Biochemist: What are we starting from, and how does it sit? I have a nanobody and its target, a carboxymuconolactone decarboxylase family protein from Bacteroidota.

Target: MNNNSLQTFVDEAPEVQKAYAEFIKSLIADKGLDNKTKQLIYIGMKMIADDERAVKMHVLMAKNTGATRDEVKTTVLLGLSVIGMKAVSKYLPLVLESFDEN

Starting nanobody: QVQLQESGGGLVQAGGSLRLSCAASGRTDSLFFMGWFRQAPGKEREFVTAIFYNGEVLNYADSVKGRFTISRDNAKNTAYLQMNSLKPEDTAVYYCAGSLDFFGGYEEDYVYWGQGTQVTVSS

The two are predicted to dock like this:
Amino acid sequence: MNNNSLQTFVDEAPEVQKAYAEFIKSLIADKGLDNKTKQLIYIGMKMIADDERAVKMHVLMAKNTGATRDEVKTTVLLGLSVIGMKAVSKYLPLVLESFDEN
Amino acid sequence: QVQLQESGGGLVQAGGSLRLSCAASGRTDSLFFMGWFRQAPGKEREFVTAIFYNGEVLNYADSVKGRFTISRDNAKNTAYLQMNSLKPEDTAVYYCAGSLDFFGGYEEDYVYWGQGTQVTVSS
Repeated sequence: MNNNSLQTFVDEAPEVQKAYAEFIKSLIADKGLDNKTKQLIYIGMKMIADDERAVKMHVLMAKNTGATRDEVKTTVLLGLSVIGMKAVSKYLPLVLESFDEN
Repeated sequence: QVQLQESGGGLVQAGGSLRLSCAASGRTDSLFFMGWFRQAPGKEREFVTAIFYNGEVLNYADSVKGRFTISRDNAKNTAYLQMNSLKPEDTAVYYCAGSLDFFGGYEEDYVYWGQGTQVTVSS
């Protein structure tokens, strides 16, 4: 979801948007996994979805919650078994550059 | 249905400090990030910093790291930008912005915008 669609979402469906925001807050608050682990999982899921912007944001959030460079690297490397060489050719450099710049 | 109002801008000498405030009203319970952007004359608007609803700071632009501090008071629905050791290159219109998504690192993540407050740093 990009920023053009977020304004439309709010304008056209404010009550649905409000419910969606509360749903997301519930996921953030869920205690089944710590915040670092959730961010690493999101990096993996958004890489599979081929969403570069989301991957970069989750790398930043992972680092802010204590993820190491090796943890982020391994998260991306797991993608080799799912999406093949795209995990390495596209996402490994993207993710490591994002981690190092912050 | 969120309205953002900046305050605290003005003229200050280099080395001085200012504290900007951004008061949010309306449906503020949907704001995930509150952020600060700035636009110097003839330049594109740039990200300064943002703070998540739980109080975690996302990051600071490199040009302001160590000098600016963002904070948030959820009881007052207000974000603050403490600007210390100001330099002439900090001169800009400062905009408060609000995000409805857990993304807040880019300008396009922000749906609501204030009118801006001028900060002028004289040498």

Structural biologist: The starting nanobody has no reliably placed position on the target. Every structure and outcome here is a computer prediction, not a measurement. Residues are numbered sequentially along each chain, without an antibody numbering scheme.

Biochemist: The first step is F52->D, in the binder's CDR2. What happens?

Structural biologist: With no settled pose, F52 has no contacts to assign. The edit ranks worse, so the starting design remains the baseline. The variant cannot be placed either, which leaves the loss unexplained.

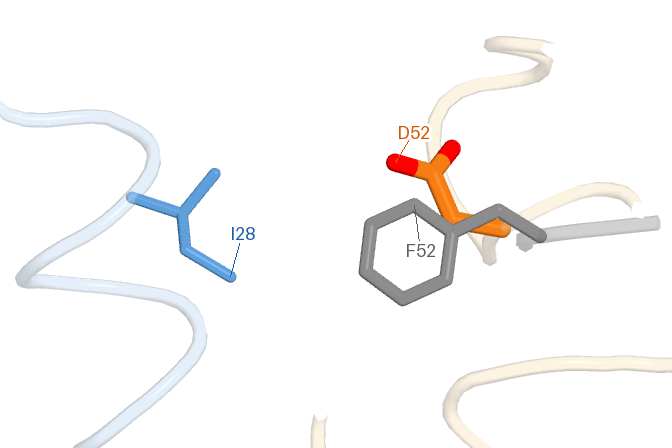
F52->D near target I28, with the old side chain gray, the new one orange and target residues blue. In every panel, a dashed line is a polar contact in that particular model; a bond that most other predictions lack is treated as absent in the text.

Biochemist: What about F103->L, in CDR3?

Structural biologist: F103 likewise has no dependable contacts. This design ranks better and becomes the baseline. A defined pose emerges, with the leucine against target A54 and M57. A smaller, more flexible side chain probably fits there more easily than a ring.

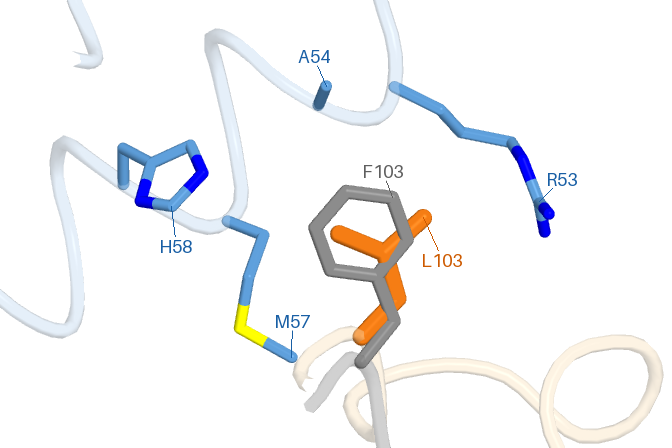
F103->L with target R53, A54, M57 and H58.

Biochemist: On that baseline, what does E108->Q do?

Structural biologist: E108, also in CDR3, only grazes target N4 and R53. Predicted binding is essentially unchanged, and the edit is not kept. Glutamine rests against R53, suggesting that the charge is dispensable here.

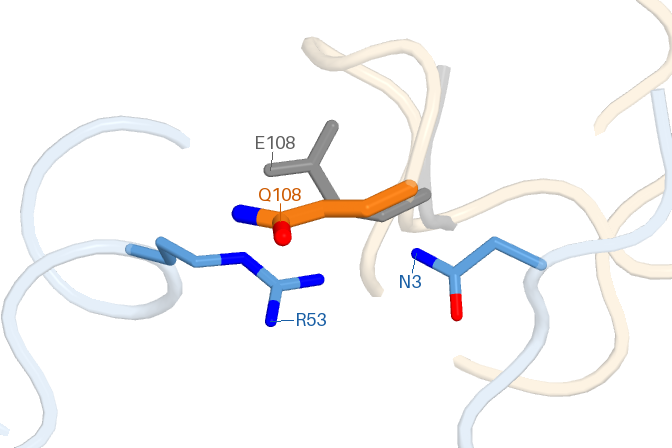
E108->Q beside target N3 and R53.

Biochemist: And F32->V, in CDR1?

Structural biologist: F32 lies against target A21, I24 and K25, along one face of a helix. The variant is a poorer predicted binder, so phenylalanine stays. The pose becomes uncertain, perhaps because valine is too short to cover that patch.

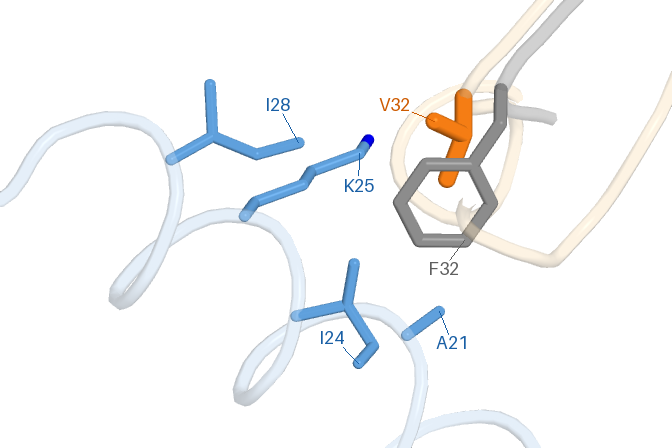
F32->V with target A21, I24, K25 and I28.

Biochemist: D101->E lengthens an acidic side chain in CDR3. Does that matter?

Structural biologist: D101 makes only glancing contact with target L6 and Y20. The two designs rank about level, and aspartate remains. Glutamate leans on L6 and binder F102 picks up target I28, but these additions bring no evident benefit.

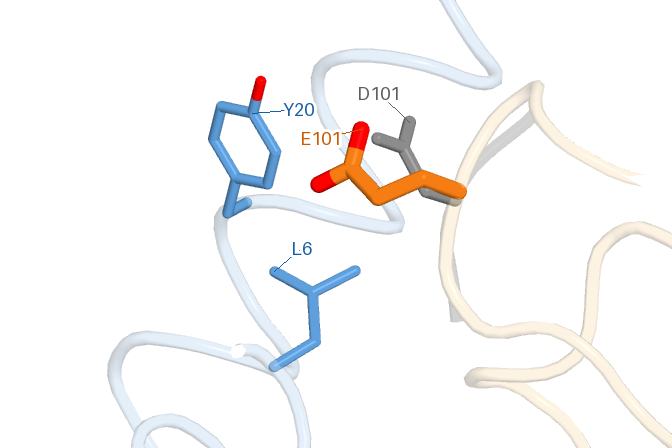
D101->E near target L6 and Y20.

Biochemist: How does the charge reversal R27->E fare in CDR1?

Structural biologist: R27 touches target P14 and K18 and hydrogen-bonds to the P14 backbone. The edit is computed to be neutral and is set aside. Glutamate has no lasting contact, but the backbone of binder L31 bonds to target K25, and binder D29 no longer sits close to the like-charged target E22. Gains and losses may cancel.

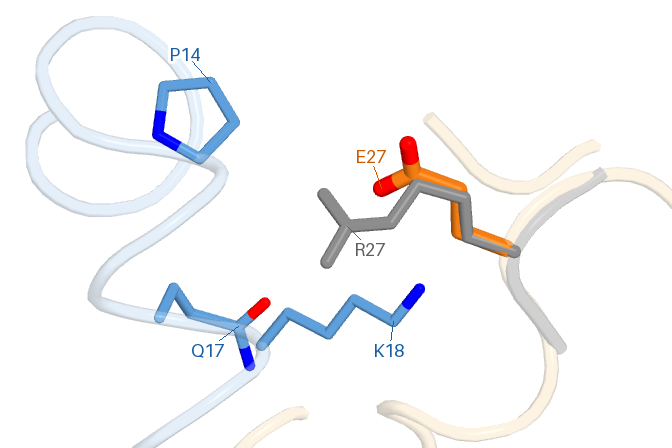
R27->E with target P14, Q17 and K18.

Biochemist: What comes of E56->T, in CDR2?

Structural biologist: E56 just brushes target N35 and T65. The variant ranks about the same, so the baseline holds. Threonine settles against target M61, apparently trading one minor contact for another.

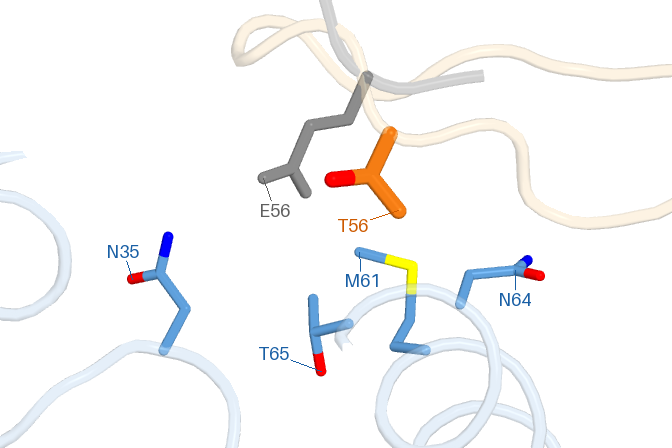
E56->T among target N35, M61, N64 and T65.

Biochemist: F102->Y adds a hydroxyl in CDR3. What follows?

Structural biologist: F102 sits against target I24 and H58. Predicted binding is improved, and tyrosine joins L103 in the baseline. It keeps both contacts and adds hydrogen bonds to target K46 and H58, while the backbone of binder L31 bonds to target K25. The site seems to offer polar partners that phenylalanine cannot satisfy.

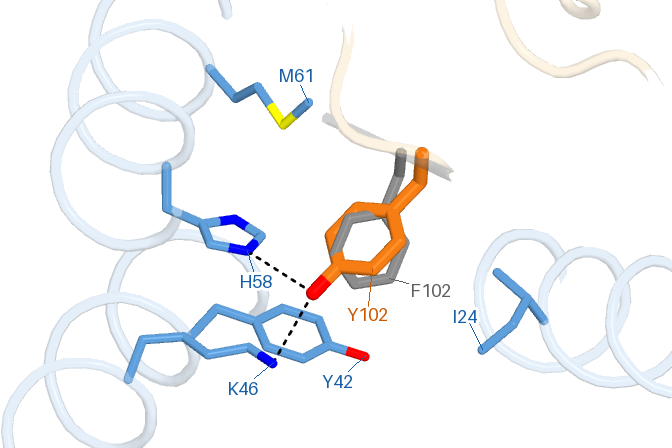
F102->Y with target I24, Y42, K46, H58 and M61.

Biochemist: And Y102->Q at the same position?

Structural biologist: The tyrosine starts with those contacts to target I24, K46 and H58. Glutamine ranks about equally, so Y102 stays. The new side chain lies against target I24 and I28 and hydrogen-bonds to target Y42. I infer that combining packing with a hydrogen bond matters more here than having a ring.

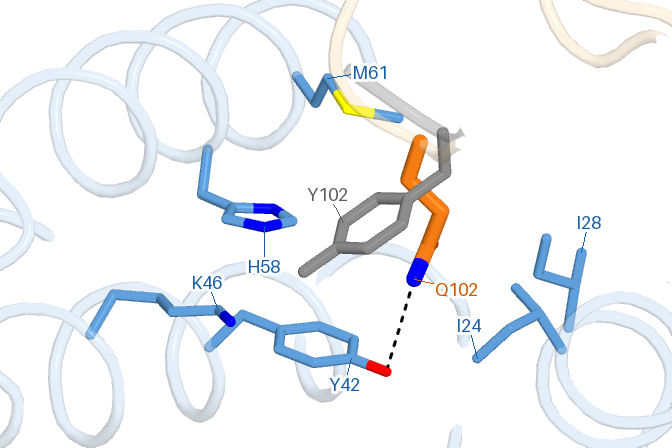
Y102->Q with target I24, I28, Y42, K46, H58 and M61.

Biochemist: What does Y53->R do in CDR2?

Structural biologist: Y53 covers target K25 and I28. The edit is computed to be strongly unfavorable and is discarded. The nanobody loses its defined placement, plausibly because arginine gives up aromatic packing and brings a positive charge beside the lysine.

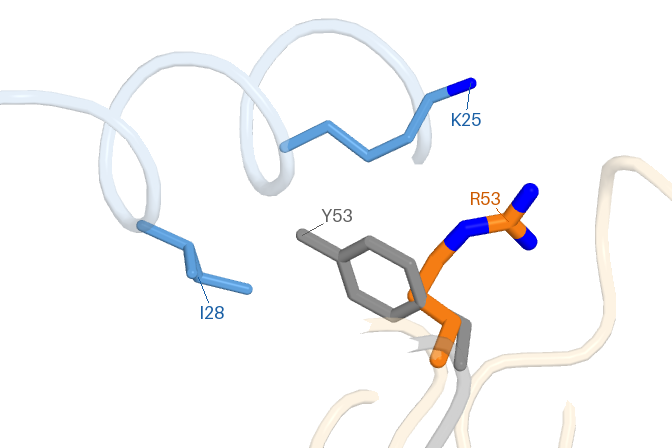
Y53->R beside target K25 and I28.

Biochemist: F32->G removes a side chain altogether. With what result?

Structural biologist: F32 still rests on target A21, I24 and K25. Predicted binding is sharply reduced, and the baseline stands. As with valine, no reliable pose remains. Glycine probably leaves the patch bare, and it may also loosen CDR1.

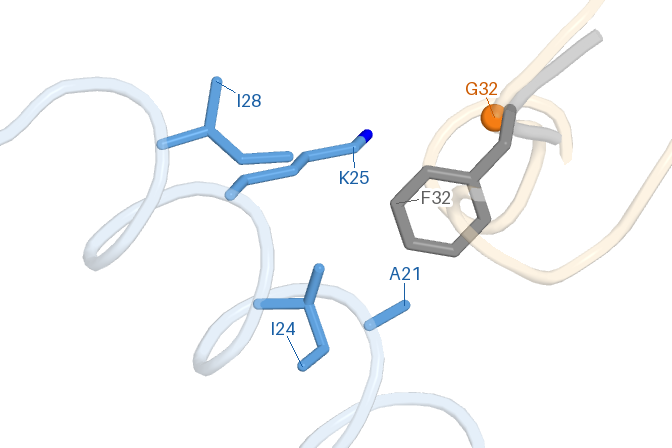
F32->G with target A21, I24, K25 and I28.

Biochemist: What about shortening an acid, with E108->D?

Structural biologist: In this baseline, E108 lies against target R53 and forms a salt bridge with it. Predicted binding is about the same, and glutamate is retained. Aspartate touches target N2 instead, again suggesting that this bridge contributes little.

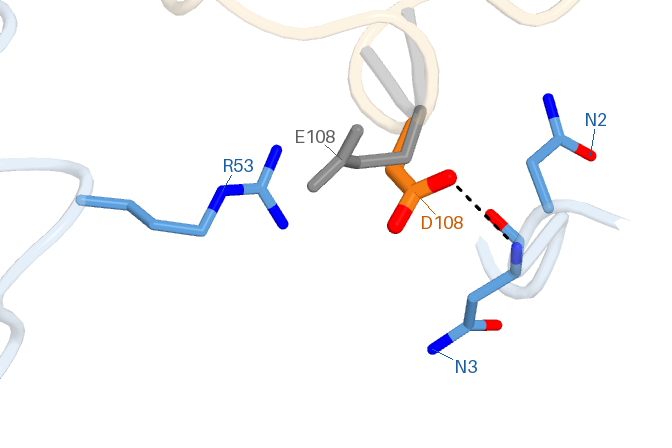
E108->D near target N2, N3 and R53.

Biochemist: How does L100->V turn out in CDR3?

Structural biologist: L100 contacts target V10 and Q17. This step gives a better predicted binder, and valine is carried forward. It keeps both contacts, reaches target L6 and makes a backbone hydrogen bond to Q17. The backbone of binder S30 also bonds to Q17, and binder D101 meets target Y20, though binder Y110 loses its backbone bond to target N4. The shorter side chain may let the loops sit closer.

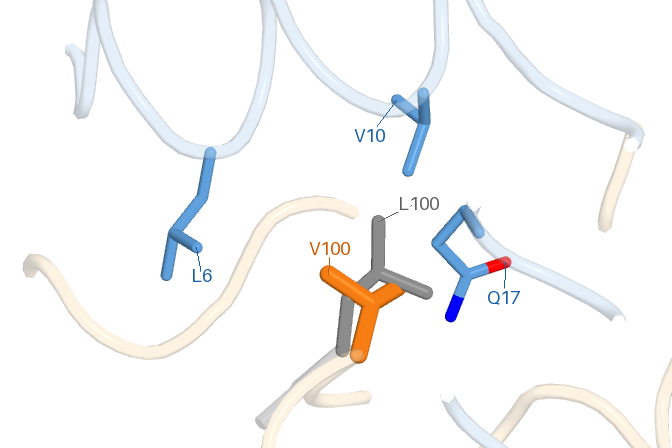
L100->V with target L6, V10 and Q17.

Biochemist: Y53->W puts a larger ring in CDR2. What happens?

Structural biologist: Y53 is still on target K25 and I28. Tryptophan ranks worse and is dropped. It touches the same pair, but contacts shift elsewhere: binder L58 replaces binder F33 on target M61, and binder F32 replaces binder D101 on target Y20. The extra bulk may disturb how the neighboring residues sit.

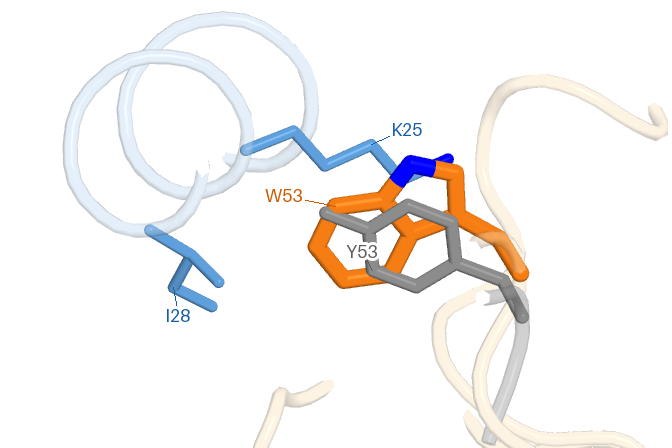
Y53->W beside target K25 and I28.

Biochemist: And L103->E, putting a charge in place of the leucine?

Structural biologist: L103 now rests only on target M57. The edit is computed to be favorable and enters the baseline. Glutamate forms a salt bridge with target K46, lies along target A54, M57 and H58, and hydrogen-bonds to H58. Binder Y102 gives up its bond to K46 but gains target I28, and binder E56 bonds to target N35. Glutamate's methylenes probably preserve the packing while its carboxylate gives the lysine a charged partner.

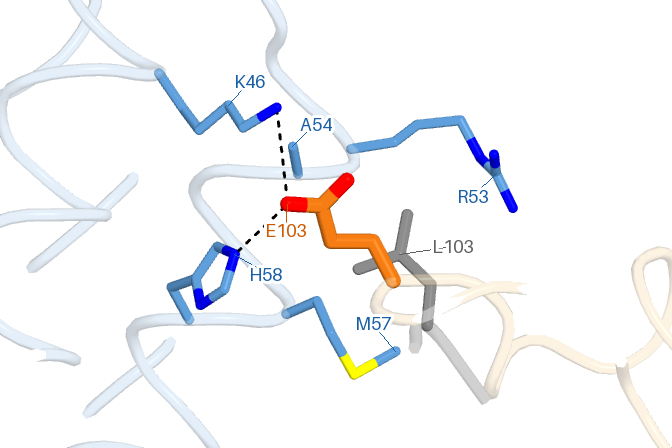
L103->E with target K46, R53, A54, M57 and H58.

Biochemist: What is the effect of F32->W?

Structural biologist: F32 has its usual partners, target A21, I24 and K25. The variant ranks far worse, so phenylalanine remains. Tryptophan keeps those contacts and adds target I28, but the backbone bonds from binder S30 and L31 to target Q17 and K25 disappear, as does the bond from binder E56 to target N35. Other hydrogen bonds form, so the explanation is tentative: the larger ring may push CDR1 out of position.

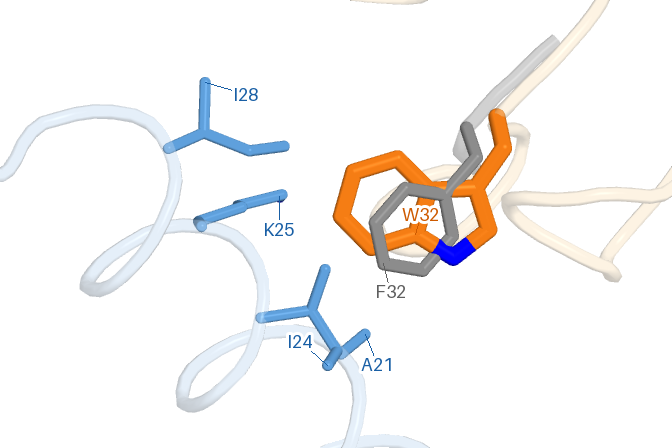
F32->W with target A21, I24, K25 and I28.

Biochemist: And next door, F33->S?

Structural biologist: F33 leans on target M61. The result is a much poorer predicted binder, which is not kept. Serine finds no stable partner, binder F52 and Y53 both leave target I28, and binder L58 leaves target M57. The ring likely supports CDR2 as well as touching the target.

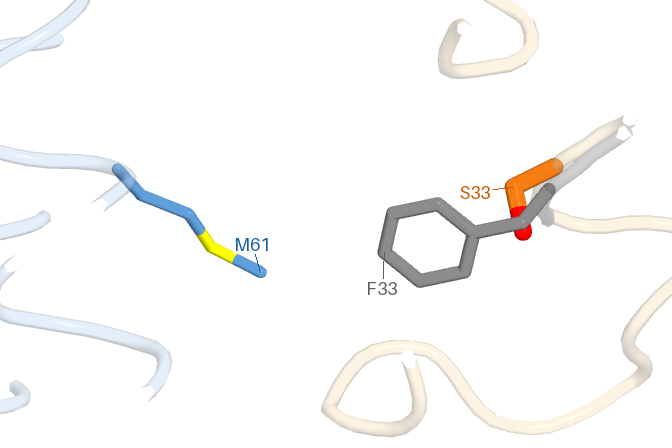
F33->S beside target M61.

Biochemist: What does Y112->I do in CDR3?

Structural biologist: Y112 only skims target V10. Predicted binding is effectively unchanged, and tyrosine stays. Isoleucine makes no persistent contact, and binder N59 comes off target L60. The position appears peripheral.

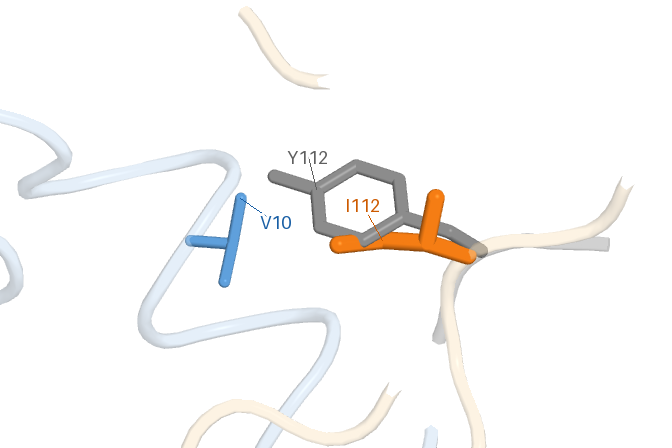
Y112->I near target V10.

Biochemist: How about G105->P, in the same loop?

Structural biologist: G105 lightly touches target M57. Proline is computed to be unfavorable, so glycine is retained. The proline presses against M57, but binder L58 loses that contact, binder Y102 leaves target M61, and binder D101 loses a hydrogen bond to target Y20. Binder E103 also ends up near the like-charged target D51. A more constrained backbone may distort the loop.

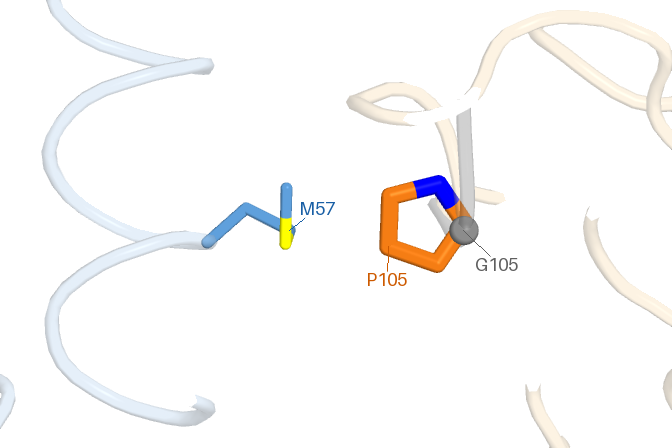
G105->P beside target M57.

Biochemist: Which design comes out best overall?

Structural biologist: The one carrying L100->V/F102->Y/F103->E, with position 103 reached by way of leucine. It ranks far better than the start and has a confidently predicted interface.

Its sequence is: QVQLQESGGGLVQAGGSLRLSCAASGRTDSLFFMGWFRQAPGKEREFVTAIFYNGEVLNYADSVKGRFTISRDNAKNTAYLQMNSLKPEDTAVYYCAGSVDYEGGYEEDYVYWGQGTQVTVSS

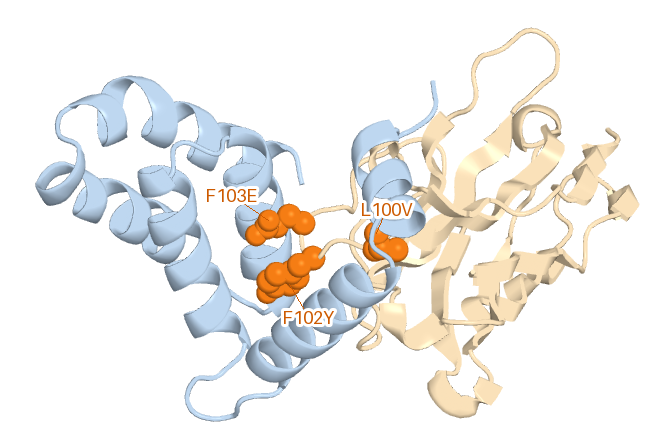
The whole final complex, with the target pale blue, the binder pale orange and side chains that differ from the start as orange spheres.

Biochemist: So what does this target want from a binder?

Structural biologist: The predictions favor aromatic rings of a particular size on the target helix bearing A21, I24, K25 and I28: phenylalanine at binder position 32 and tyrosine at 53. Binder F33, on target M61, seems to brace that arrangement.

In CDR3, they favor a compact valine at 100 against target V10 and Q17, and a side chain at 102 that both packs and hydrogen-bonds, either tyrosine or glutamine. At 103 they prefer glutamate, paired with target K46 and H58. Binder positions 27, 56, 101, 108 and 112 tolerate the substitutions tried, without gaining from them.

They argue against shrinking binder F32 or F33, and against tryptophan at 32 or 53, arginine at 53 and proline at 105. Aspartate at 52 is also disfavored, though only the unplaced starting design speaks to that. An added local contact can come with poorer predicted binding when neighboring residues lose theirs.